The target is a glutaredoxin domain-containing protein from Candidatus Schekmanbacteria.

Target sequence: MNYDGILFLLRNDKKFCPNCEELRSIWLQNNLSKKIEIKHIDWEDRSEVIKALGEKGCPQFQILTDDKIPGIEVKEYNRNRYLTSVYDISLWWNKKYGAPVRASKE

Starting minibinder: PTPEDLENMRIRRRLRRFILIYARAVKRYEREGDPENKKIAREFMEEAHALYLMYGKKLGLPPIPLEKFLRINQ

Predicted starting complex, target first:
């Protein structure tokens, strides 16, 4: 599969991550499954997202394309470009796919 | 209402919102007939079910097996 990005989300088996579920709902409602891969992160083992993006928080969105979208502050770790907030991620998705923009919870 | 009552109301609204969104998306993916979409829809219903069990326990709601949960939301 040729994805535009990877969305790292926490699993629902131990705790609830509202920001993760906001992005999952946008992903699902706007048919992004063929554009964006979801990788699930365990609450107690965040090594995959830390190795990829250098931060353990979720949600995180790794950008795999060369797109440059004005007004969005892209972070970088070991040449991996990424976003860390619901607002920034949903805005990137809005500009690329027309999906809705959401603010972060709290 | 107590602070606990207010938190429980917030949790119930979030639970209903996400479960409803996921159930609608499952119906859409299943209608499309794509095997990958059906797998994706099943995975999301499993995540929604996990949310229901986790917050339902906190709210005193009875547990529902996955198979029954899938029928209610289809």
């Amino acid at each position: 599969m040729n994805y535009d990005g990877i969305l790292f989300l926490l699993r629902n088996d131990k705790k609830f991550c509202p920001n993760c579920e906001e992005l999952r709902s946008i992903w699902l409602q706007n048919n992004l499954s063929k554009k964006i891969e979801i990788k699930h992160i365990d609450w107690e083992d965040r090594s995959e997202v830390i190795k990829a993006l250098g931060e353990k928080g979720c949600p995180q969105f790794q950008i795999l394309t060369d797109d440059k979208i004005p007004g969005i502050e892209v972070k970088e770790y070991n040449r991996n470009r990424y976003l860390t907030s619901v607002y920034d991620i949903s805005l990137w998705w809005n500009k690329k796919y027309g999906a809705p923009v959401r603010a972060s919870k709290e | 209402p107590t602070p606990e009552d207010l938190e429980n109301m917030r949790i119930r609204r979030r639970l209903r919102r996400f479960i409803l969104i996921y159930a609608r998306a499952v119906k859409r993916y299943e209608r499309e007939g794509d095997p990958e979409n059906k797998k994706i829809a099943r995975e999301f219903m499993e995540e929604a079910h996990a949310l229901y069990l986790m917050y339902g326990k906190k709210l005193g709601l009875p547990p529902i097996p996955l198979e029954k949960f899938l029928r209610i939301n289809q």

All structures and binding effects described here are computed predictions, not experimental measurements.

## Candidate 1

The binder's Tyr22, in the first helix, hydrogen-bonds to target Glu21 and rests against Arg24, Ser25 and Leu28. What does p.Tyr22Lys do?

Predicted affinity decreases, and no reliable binding arrangement emerges. A flexible, positive side chain may be a poor substitute for a ring beside the target's positive Arg24 and nonpolar Leu28.

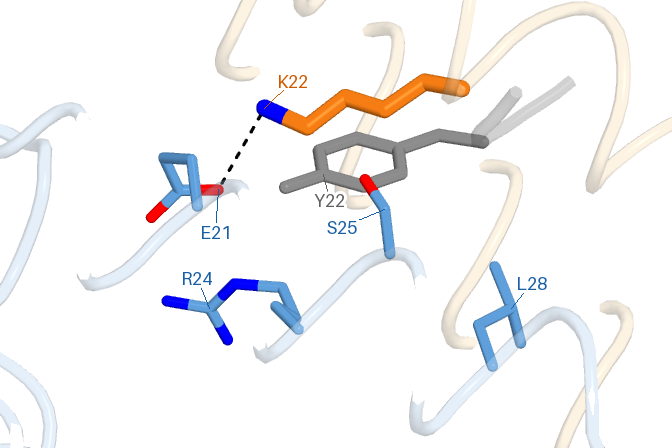
The p.Tyr22Lys change near target Glu21, Arg24, Ser25 and Leu28, with the old side chain gray, the new one orange and target residues blue. Dashes in these pictures mark polar contacts in a single prediction; the discussion ignores those that don't recur across predictions.

## Candidate 2

Binder Arg10, in the first helix, has no lasting contact with the target. How does p.Arg10Lys fare?

Predicted affinity is essentially unchanged, so the starting design stays. Lysine keeps the charge and likewise finds no regular partner.

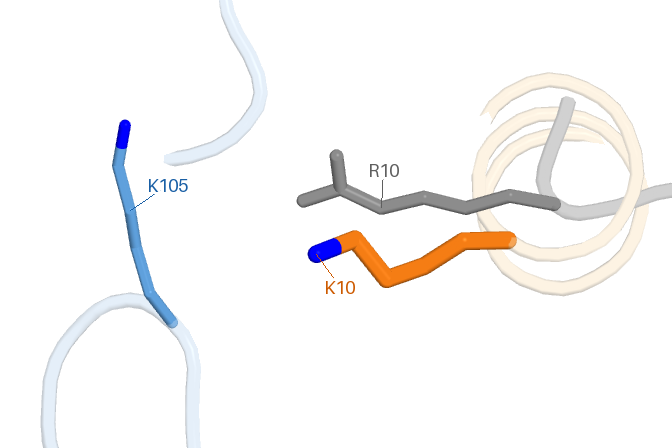
The p.Arg10Lys change, with target Lys105.

## Candidate 3

What happens when p.Tyr22Val replaces the binder ring that touches target Glu21, Arg24, Ser25 and Leu28?

The result is a decrease in predicted affinity, with the binder's placement uncertain. Valine branches close to the backbone and is less comfortable in a helix, which may matter more than its shorter reach.

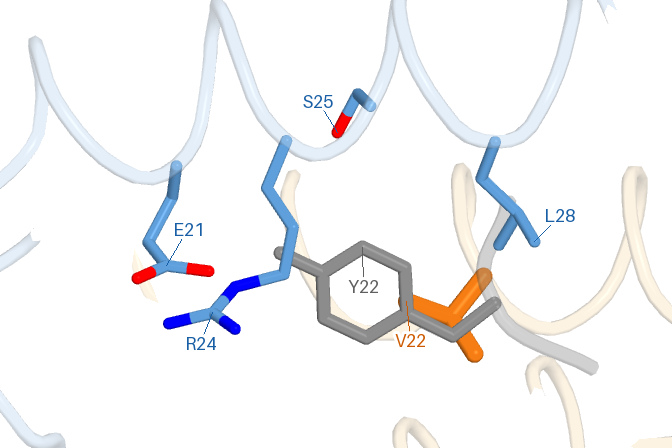
The p.Tyr22Val change beside target Glu21, Arg24, Ser25 and Leu28.

## Candidate 4

Binder Ala25, in the first helix, sits against target Leu28. What follows from p.Ala25Tyr?

Predicted affinity decreases, and the complex cannot be modelled with confidence. A broad, rigid ring probably needs more room than this spot offers.

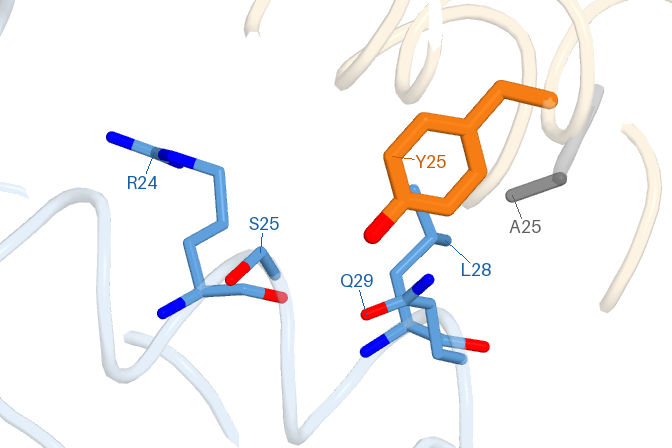
The p.Ala25Tyr variant laid onto the earlier pose, with target Arg24, Ser25, Leu28 and Gln29.

## Candidate 5

In the binder's second helix, Phe44 covers target Arg24, Trp27, Leu28 and Ile38. What is the effect of p.Phe44Asp?

Predicted affinity decreases here, leaving no dependable pose. Aspartate could in principle pair with the target's Arg24, but putting a short, charged group on a largely nonpolar patch likely costs more.

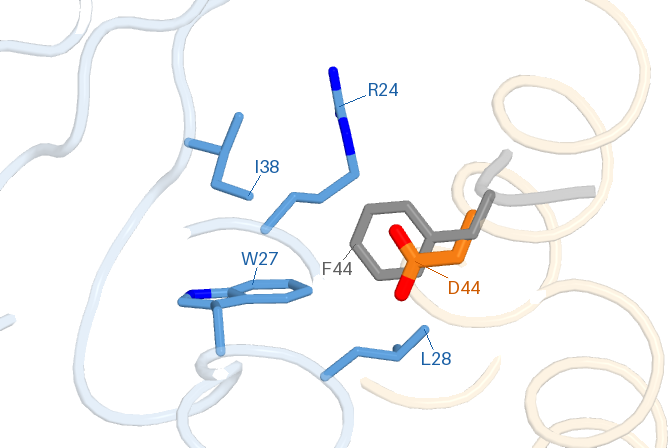
The p.Phe44Asp variant laid onto the earlier pose, with target Arg24, Trp27, Leu28 and Ile38.

## Candidate 6

How does the binder respond to p.Tyr22Ala, which removes the group touching target Glu21, Arg24, Ser25 and Leu28?

Predicted affinity increases, making this the best design so far. Ala22 itself makes no consistent contact. Binder Ile40 gains target Leu28, while binder Phe44 trades target Trp27 and Ile38 for Ser25. A small, helix-friendly residue may let the helices settle differently, as lysine and valine might not, though the contacts alone do not explain the gain.

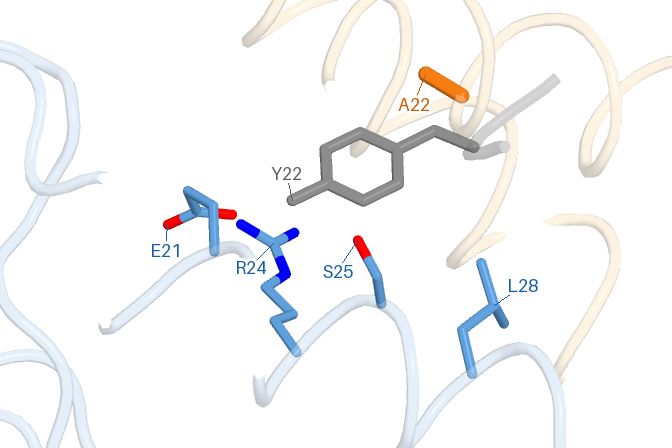
The p.Tyr22Ala change beside target Glu21, Arg24, Ser25 and Leu28.

## Candidate 7

Binder Ala25 touches target Leu28, while binder Lys38, in the second helix, has no regular partner. What do p.Ala25Asn and p.Lys38Glu do together?

They bring a large increase in predicted affinity, and both are carried forward. Asn25 lies against target Leu28 and Gln29, and binder Ile11 now reaches target Phe16. Glu38 stays out of contact. Asparagine may fill space without tyrosine's bulk, and glutamate may improve the binder's charge balance, but neither can be credited alone.

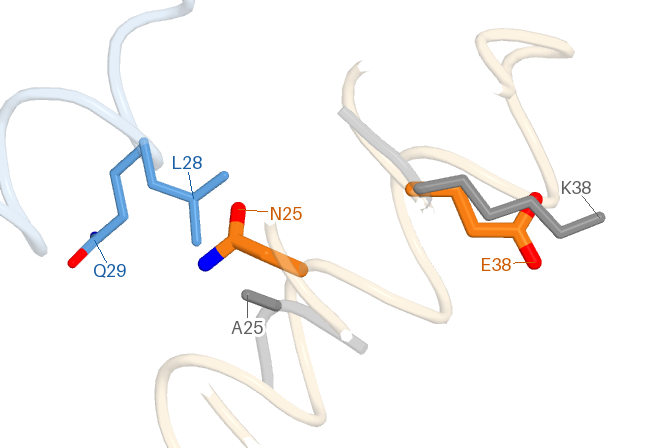
The p.Ala25Asn and p.Lys38Glu candidate, with target Leu28 and Gln29.

## Candidate 8

From the second helix, binder Ala41 also meets target Leu28. What comes of p.Ala41Leu?

Predicted affinity decreases sharply, and no convincing complex forms in the model. Alanine probably fits a tight space where extra bulk pushes the partners apart.

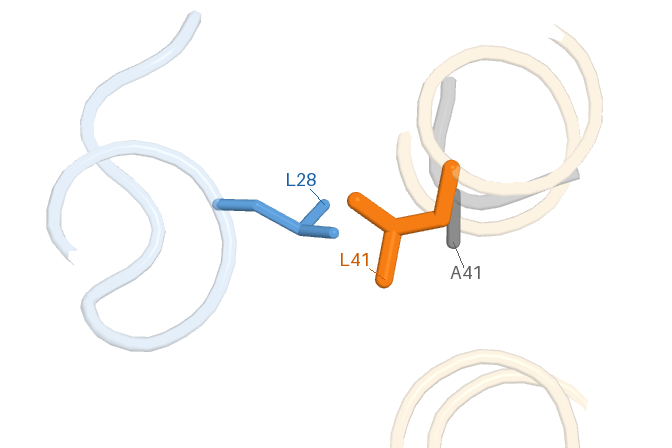
The p.Ala41Leu variant laid onto the earlier pose, with target Leu28.

## Candidate 9

Binder Leu15, in the first helix, leans on target Phe16. How does p.Leu15Ala turn out?

There is a large decrease in predicted affinity. Ala15 no longer keeps contact with the target. Leucine's length likely helps bury the aromatic ring, and it may also brace the binder's own helices.

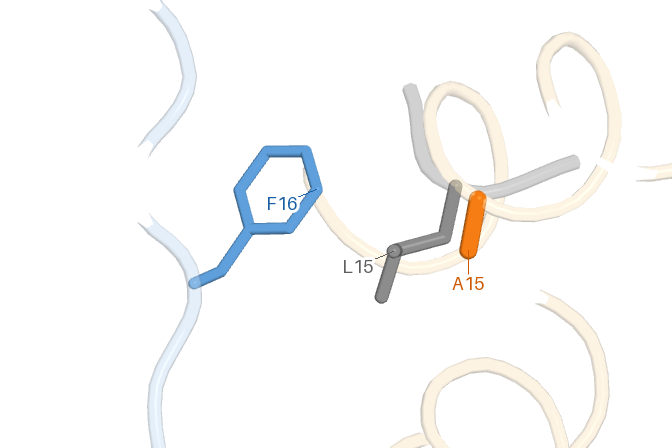
The p.Leu15Ala change beside target Phe16.

## Candidate 10

Binder Ala41 touches target Leu28, and binder Phe44 now lies over target Arg24, Ser25 and Leu28. What happens with p.Ala41Val plus p.Phe44His?

Predicted affinity decreases greatly. Val41 still meets target Leu28, and His44 hydrogen-bonds to target Arg24 while touching Trp27 and Ile38. However, the binder shifts, and its Phe18 leaves target Phe16, Glu21 and Glu22 for Arg24 and Leu28. Crowding at position 41, a more polar ring at 44, or both could be responsible.

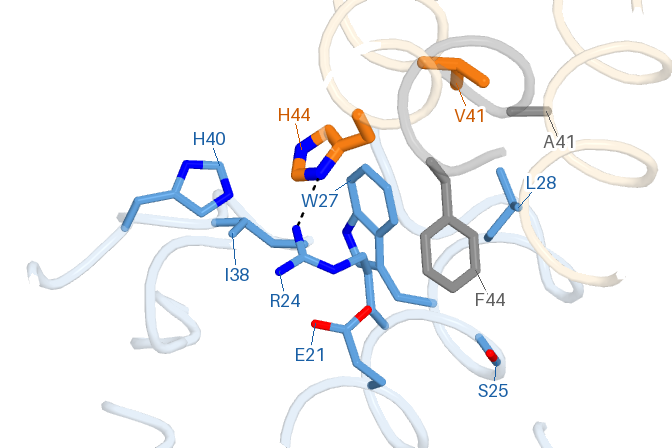
The p.Phe44His and p.Ala41Val candidate, with target residues including Arg24, Trp27, Leu28 and Ile38.

## Candidate 11

With binder Phe44 resting on target Arg24, Ser25 and Leu28, what does p.Phe44Ser do?

A steep decrease in predicted affinity follows. Ser44 only grazes target Arg24, and binder Glu47 loses its salt bridge to that residue. Together with the aspartate and histidine variants, this suggests that the patch needs a large nonpolar cover.

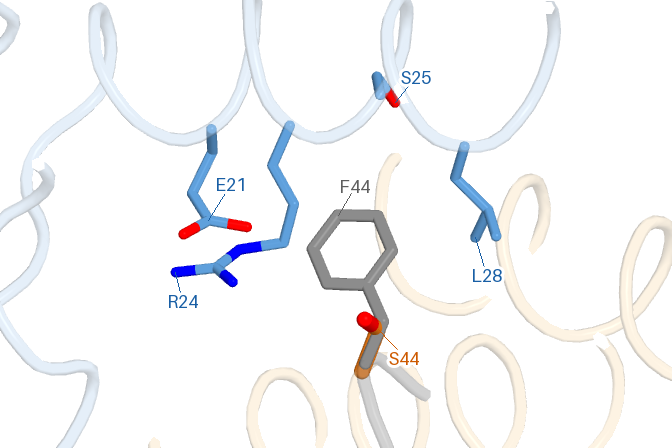
The p.Phe44Ser change near target Glu21, Arg24, Ser25 and Leu28.

## Candidate 12

Binder Ala22 has no sustained contact with the target. What is the effect of p.Ala22Tyr, which restores the original residue?

Predicted affinity increases strongly, and this becomes the best design so far. Tyr22 hydrogen-bonds to target Glu21 and lies against Glu21, Ser25 and Leu28. Binder Phe44 regains target Trp27, although binder Glu47 loses its salt bridge to target Arg24.

Removing this same tyrosine was favorable earlier. The binder has since acquired Asn25 and Glu38, so the ring's value appears to depend on that background, perhaps through a subtly different seating of the helices.

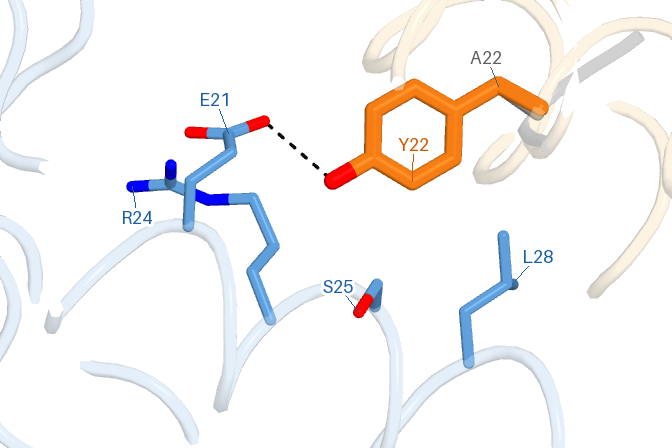
The p.Ala22Tyr change beside target Glu21, Arg24, Ser25 and Leu28.

## Candidate 13

Binder Arg14, in the first helix, lies on target Phe16 and forms a salt bridge with Glu22. How does p.Arg14Trp compare?

Predicted affinity holds about level, and the change is not kept. Trp14 covers target Phe16 and Pro18, while binder Arg17 takes over the salt bridge to target Glu22. The new packing and the substitute charge pair may offset the loss of Arg14.

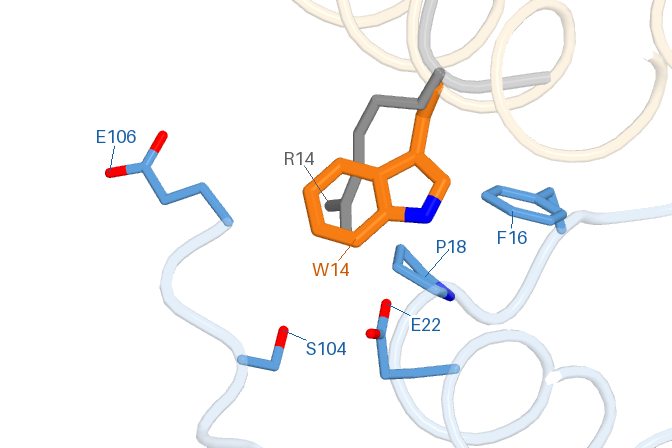
The p.Arg14Trp change, with target residues including Phe16, Pro18 and Glu22.

## Candidate 14

Binder Asn25 now only brushes target Leu28 and Gln29. What does p.Asn25Leu do?

It makes little difference to predicted affinity, so Asn25 stays. Leu25 settles against both residues, but binder Tyr22 and Ala41 lose contact with target Leu28. The position seems to accept a medium-sized side chain, polar or not, with leucine's extra packing coming at its neighbors' expense.

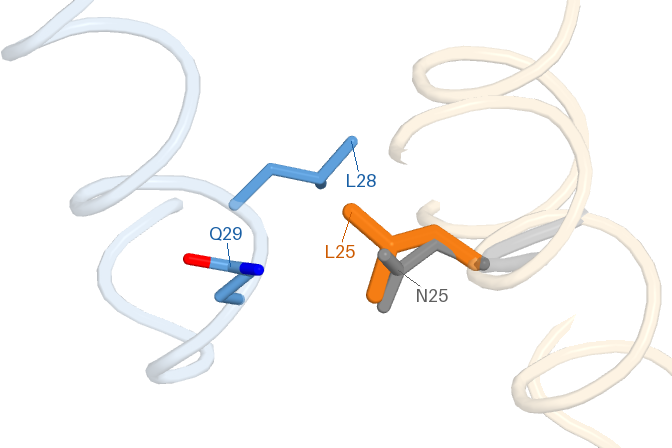
The p.Asn25Leu change beside target Leu28 and Gln29.

## Candidate 15

Neither binder Leu6, in the first helix, nor binder Pro65, in a loop, stays in touch with the target. What follows from p.Leu6Ile with p.Pro65Thr?

Predicted affinity remains much the same, and neither is adopted. Both new residues also lie outside the interface, which likely explains the tolerance.

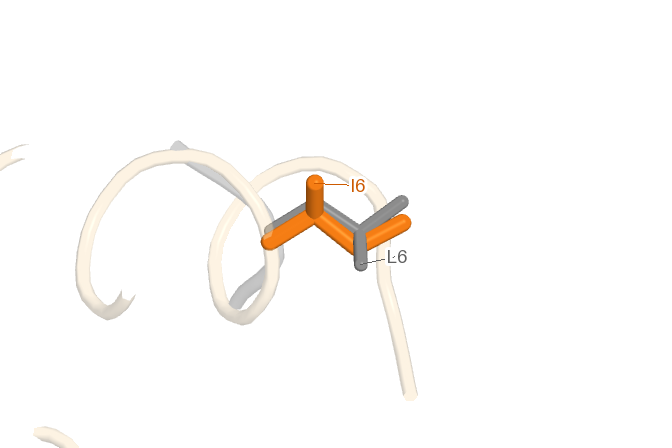
The p.Leu6Ile change, with no target residue close enough to be drawn.

## Candidate 16

Binder Tyr22 hydrogen-bonds to target Glu21 and also contacts Ser25 and Leu28. What happens with p.Tyr22Arg?

Predicted affinity decreases. Arg22 forms a salt bridge with target Glu21 and hydrogen-bonds to its backbone and to Ser25. Yet it gives up target Leu28 and brings positive charge close to target Arg24. Repulsion and lost packing may outweigh the polar gains, consistent with the earlier lysine result.

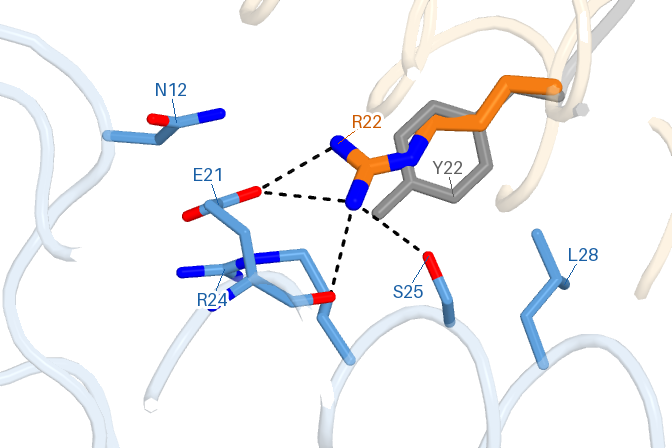
The p.Tyr22Arg change, with target residues including Glu21, Arg24, Ser25 and Leu28.

## Candidate 17

Binder Arg28, in the first helix, hydrogen-bonds to the backbone of target Gln29, and binder Leu51, in the second, touches target Asn12. How do p.Arg28Asn and p.Leu51Glu fare together?

The pair decreases predicted affinity. Asn28 loses hold of the target. Glu51 contacts target Asn12 and Phe16 and hydrogen-bonds to the latter's backbone, but sits near the negative Glu21. The lost hydrogen bond at position 28, the repulsion at 51, or both may be the cause.

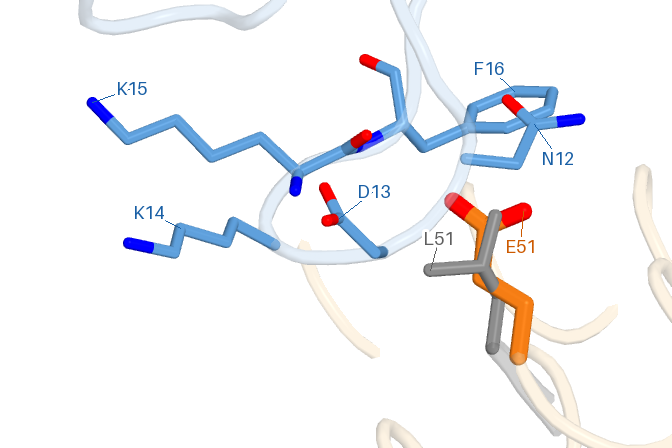
The p.Leu51Glu change, with target residues including Asn12 and Phe16.

## Candidate 18

Binder Met54, in the second helix, rests against target Lys14. What does p.Met54Gln do?

Predicted affinity shows no clear change, and Met54 is retained. Gln54 hydrogen-bonds to the backbone of target Asp13 instead. At this polar loop, a hydrogen bond and a packing contact seem roughly interchangeable.

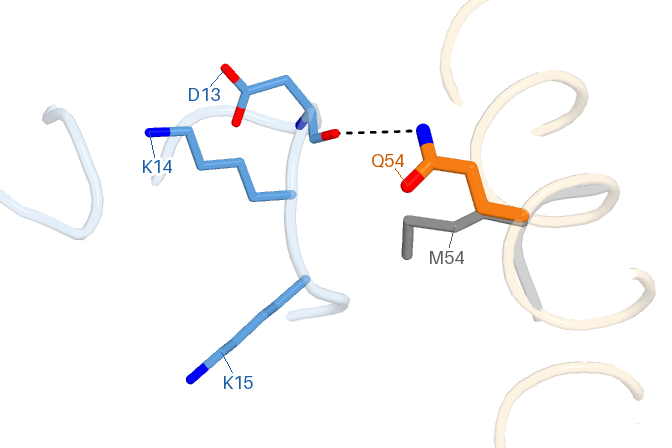
The p.Met54Gln change near target Asp13, Lys14 and Lys15.

## What this target wants

The best design overall is candidate 12: PTPEDLENMRIRRRLRRFILIYARNVKRYEREGDPENEKIAREFMEEAHALYLMYGKKLGLPPIPLEKFLRINQ

It differs from the start only by p.Ala25Asn and p.Lys38Glu. Its predicted affinity is much higher, and its interface is modelled with confidence.

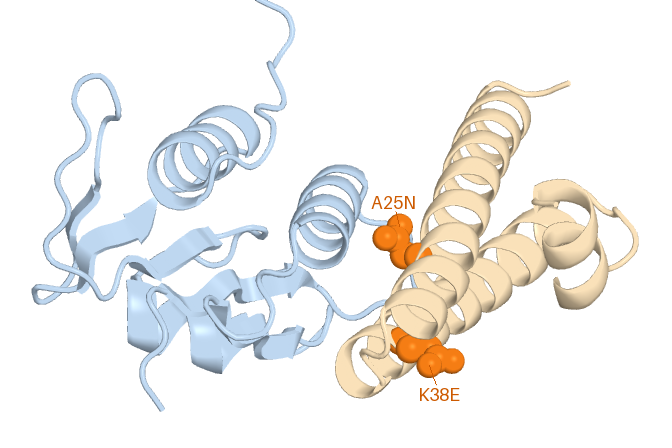
The whole final complex, with the target pale blue, the binder pale orange and side chains that differ from the start as orange spheres.

The predictions favor a binder that covers two nonpolar areas of the target. Around target Phe16, binder Leu15 needs its hydrophobic reach. Ile11, Arg14, Phe18 and Tyr55 of the binder complete that cover, though of these only position 14 was varied, and it accepts tryptophan too. Around target Trp27 and Leu28, the predictions favor a large nonpolar ring at binder position 44, beside Ile40, and a small alanine at 41.

With Asn25 and Glu38 in place, tyrosine is favored at binder position 22, where it both hydrogen-bonds to target Glu21 and reaches Leu28. Position 25 suits a medium-sized residue such as asparagine or leucine. Binder Arg28 and Leu51 are worth keeping, although they were only changed together, while positions 6, 10, 54 and 65 tolerate the substitutions tried.

The predictions argue against positive charge or valine at binder position 22, a bulky ring at 25, added bulk at 41, shortening Leu15, and polar replacements for Phe44. A new hydrogen bond or salt bridge is not expected to help if it costs nonpolar packing or places like charges side by side.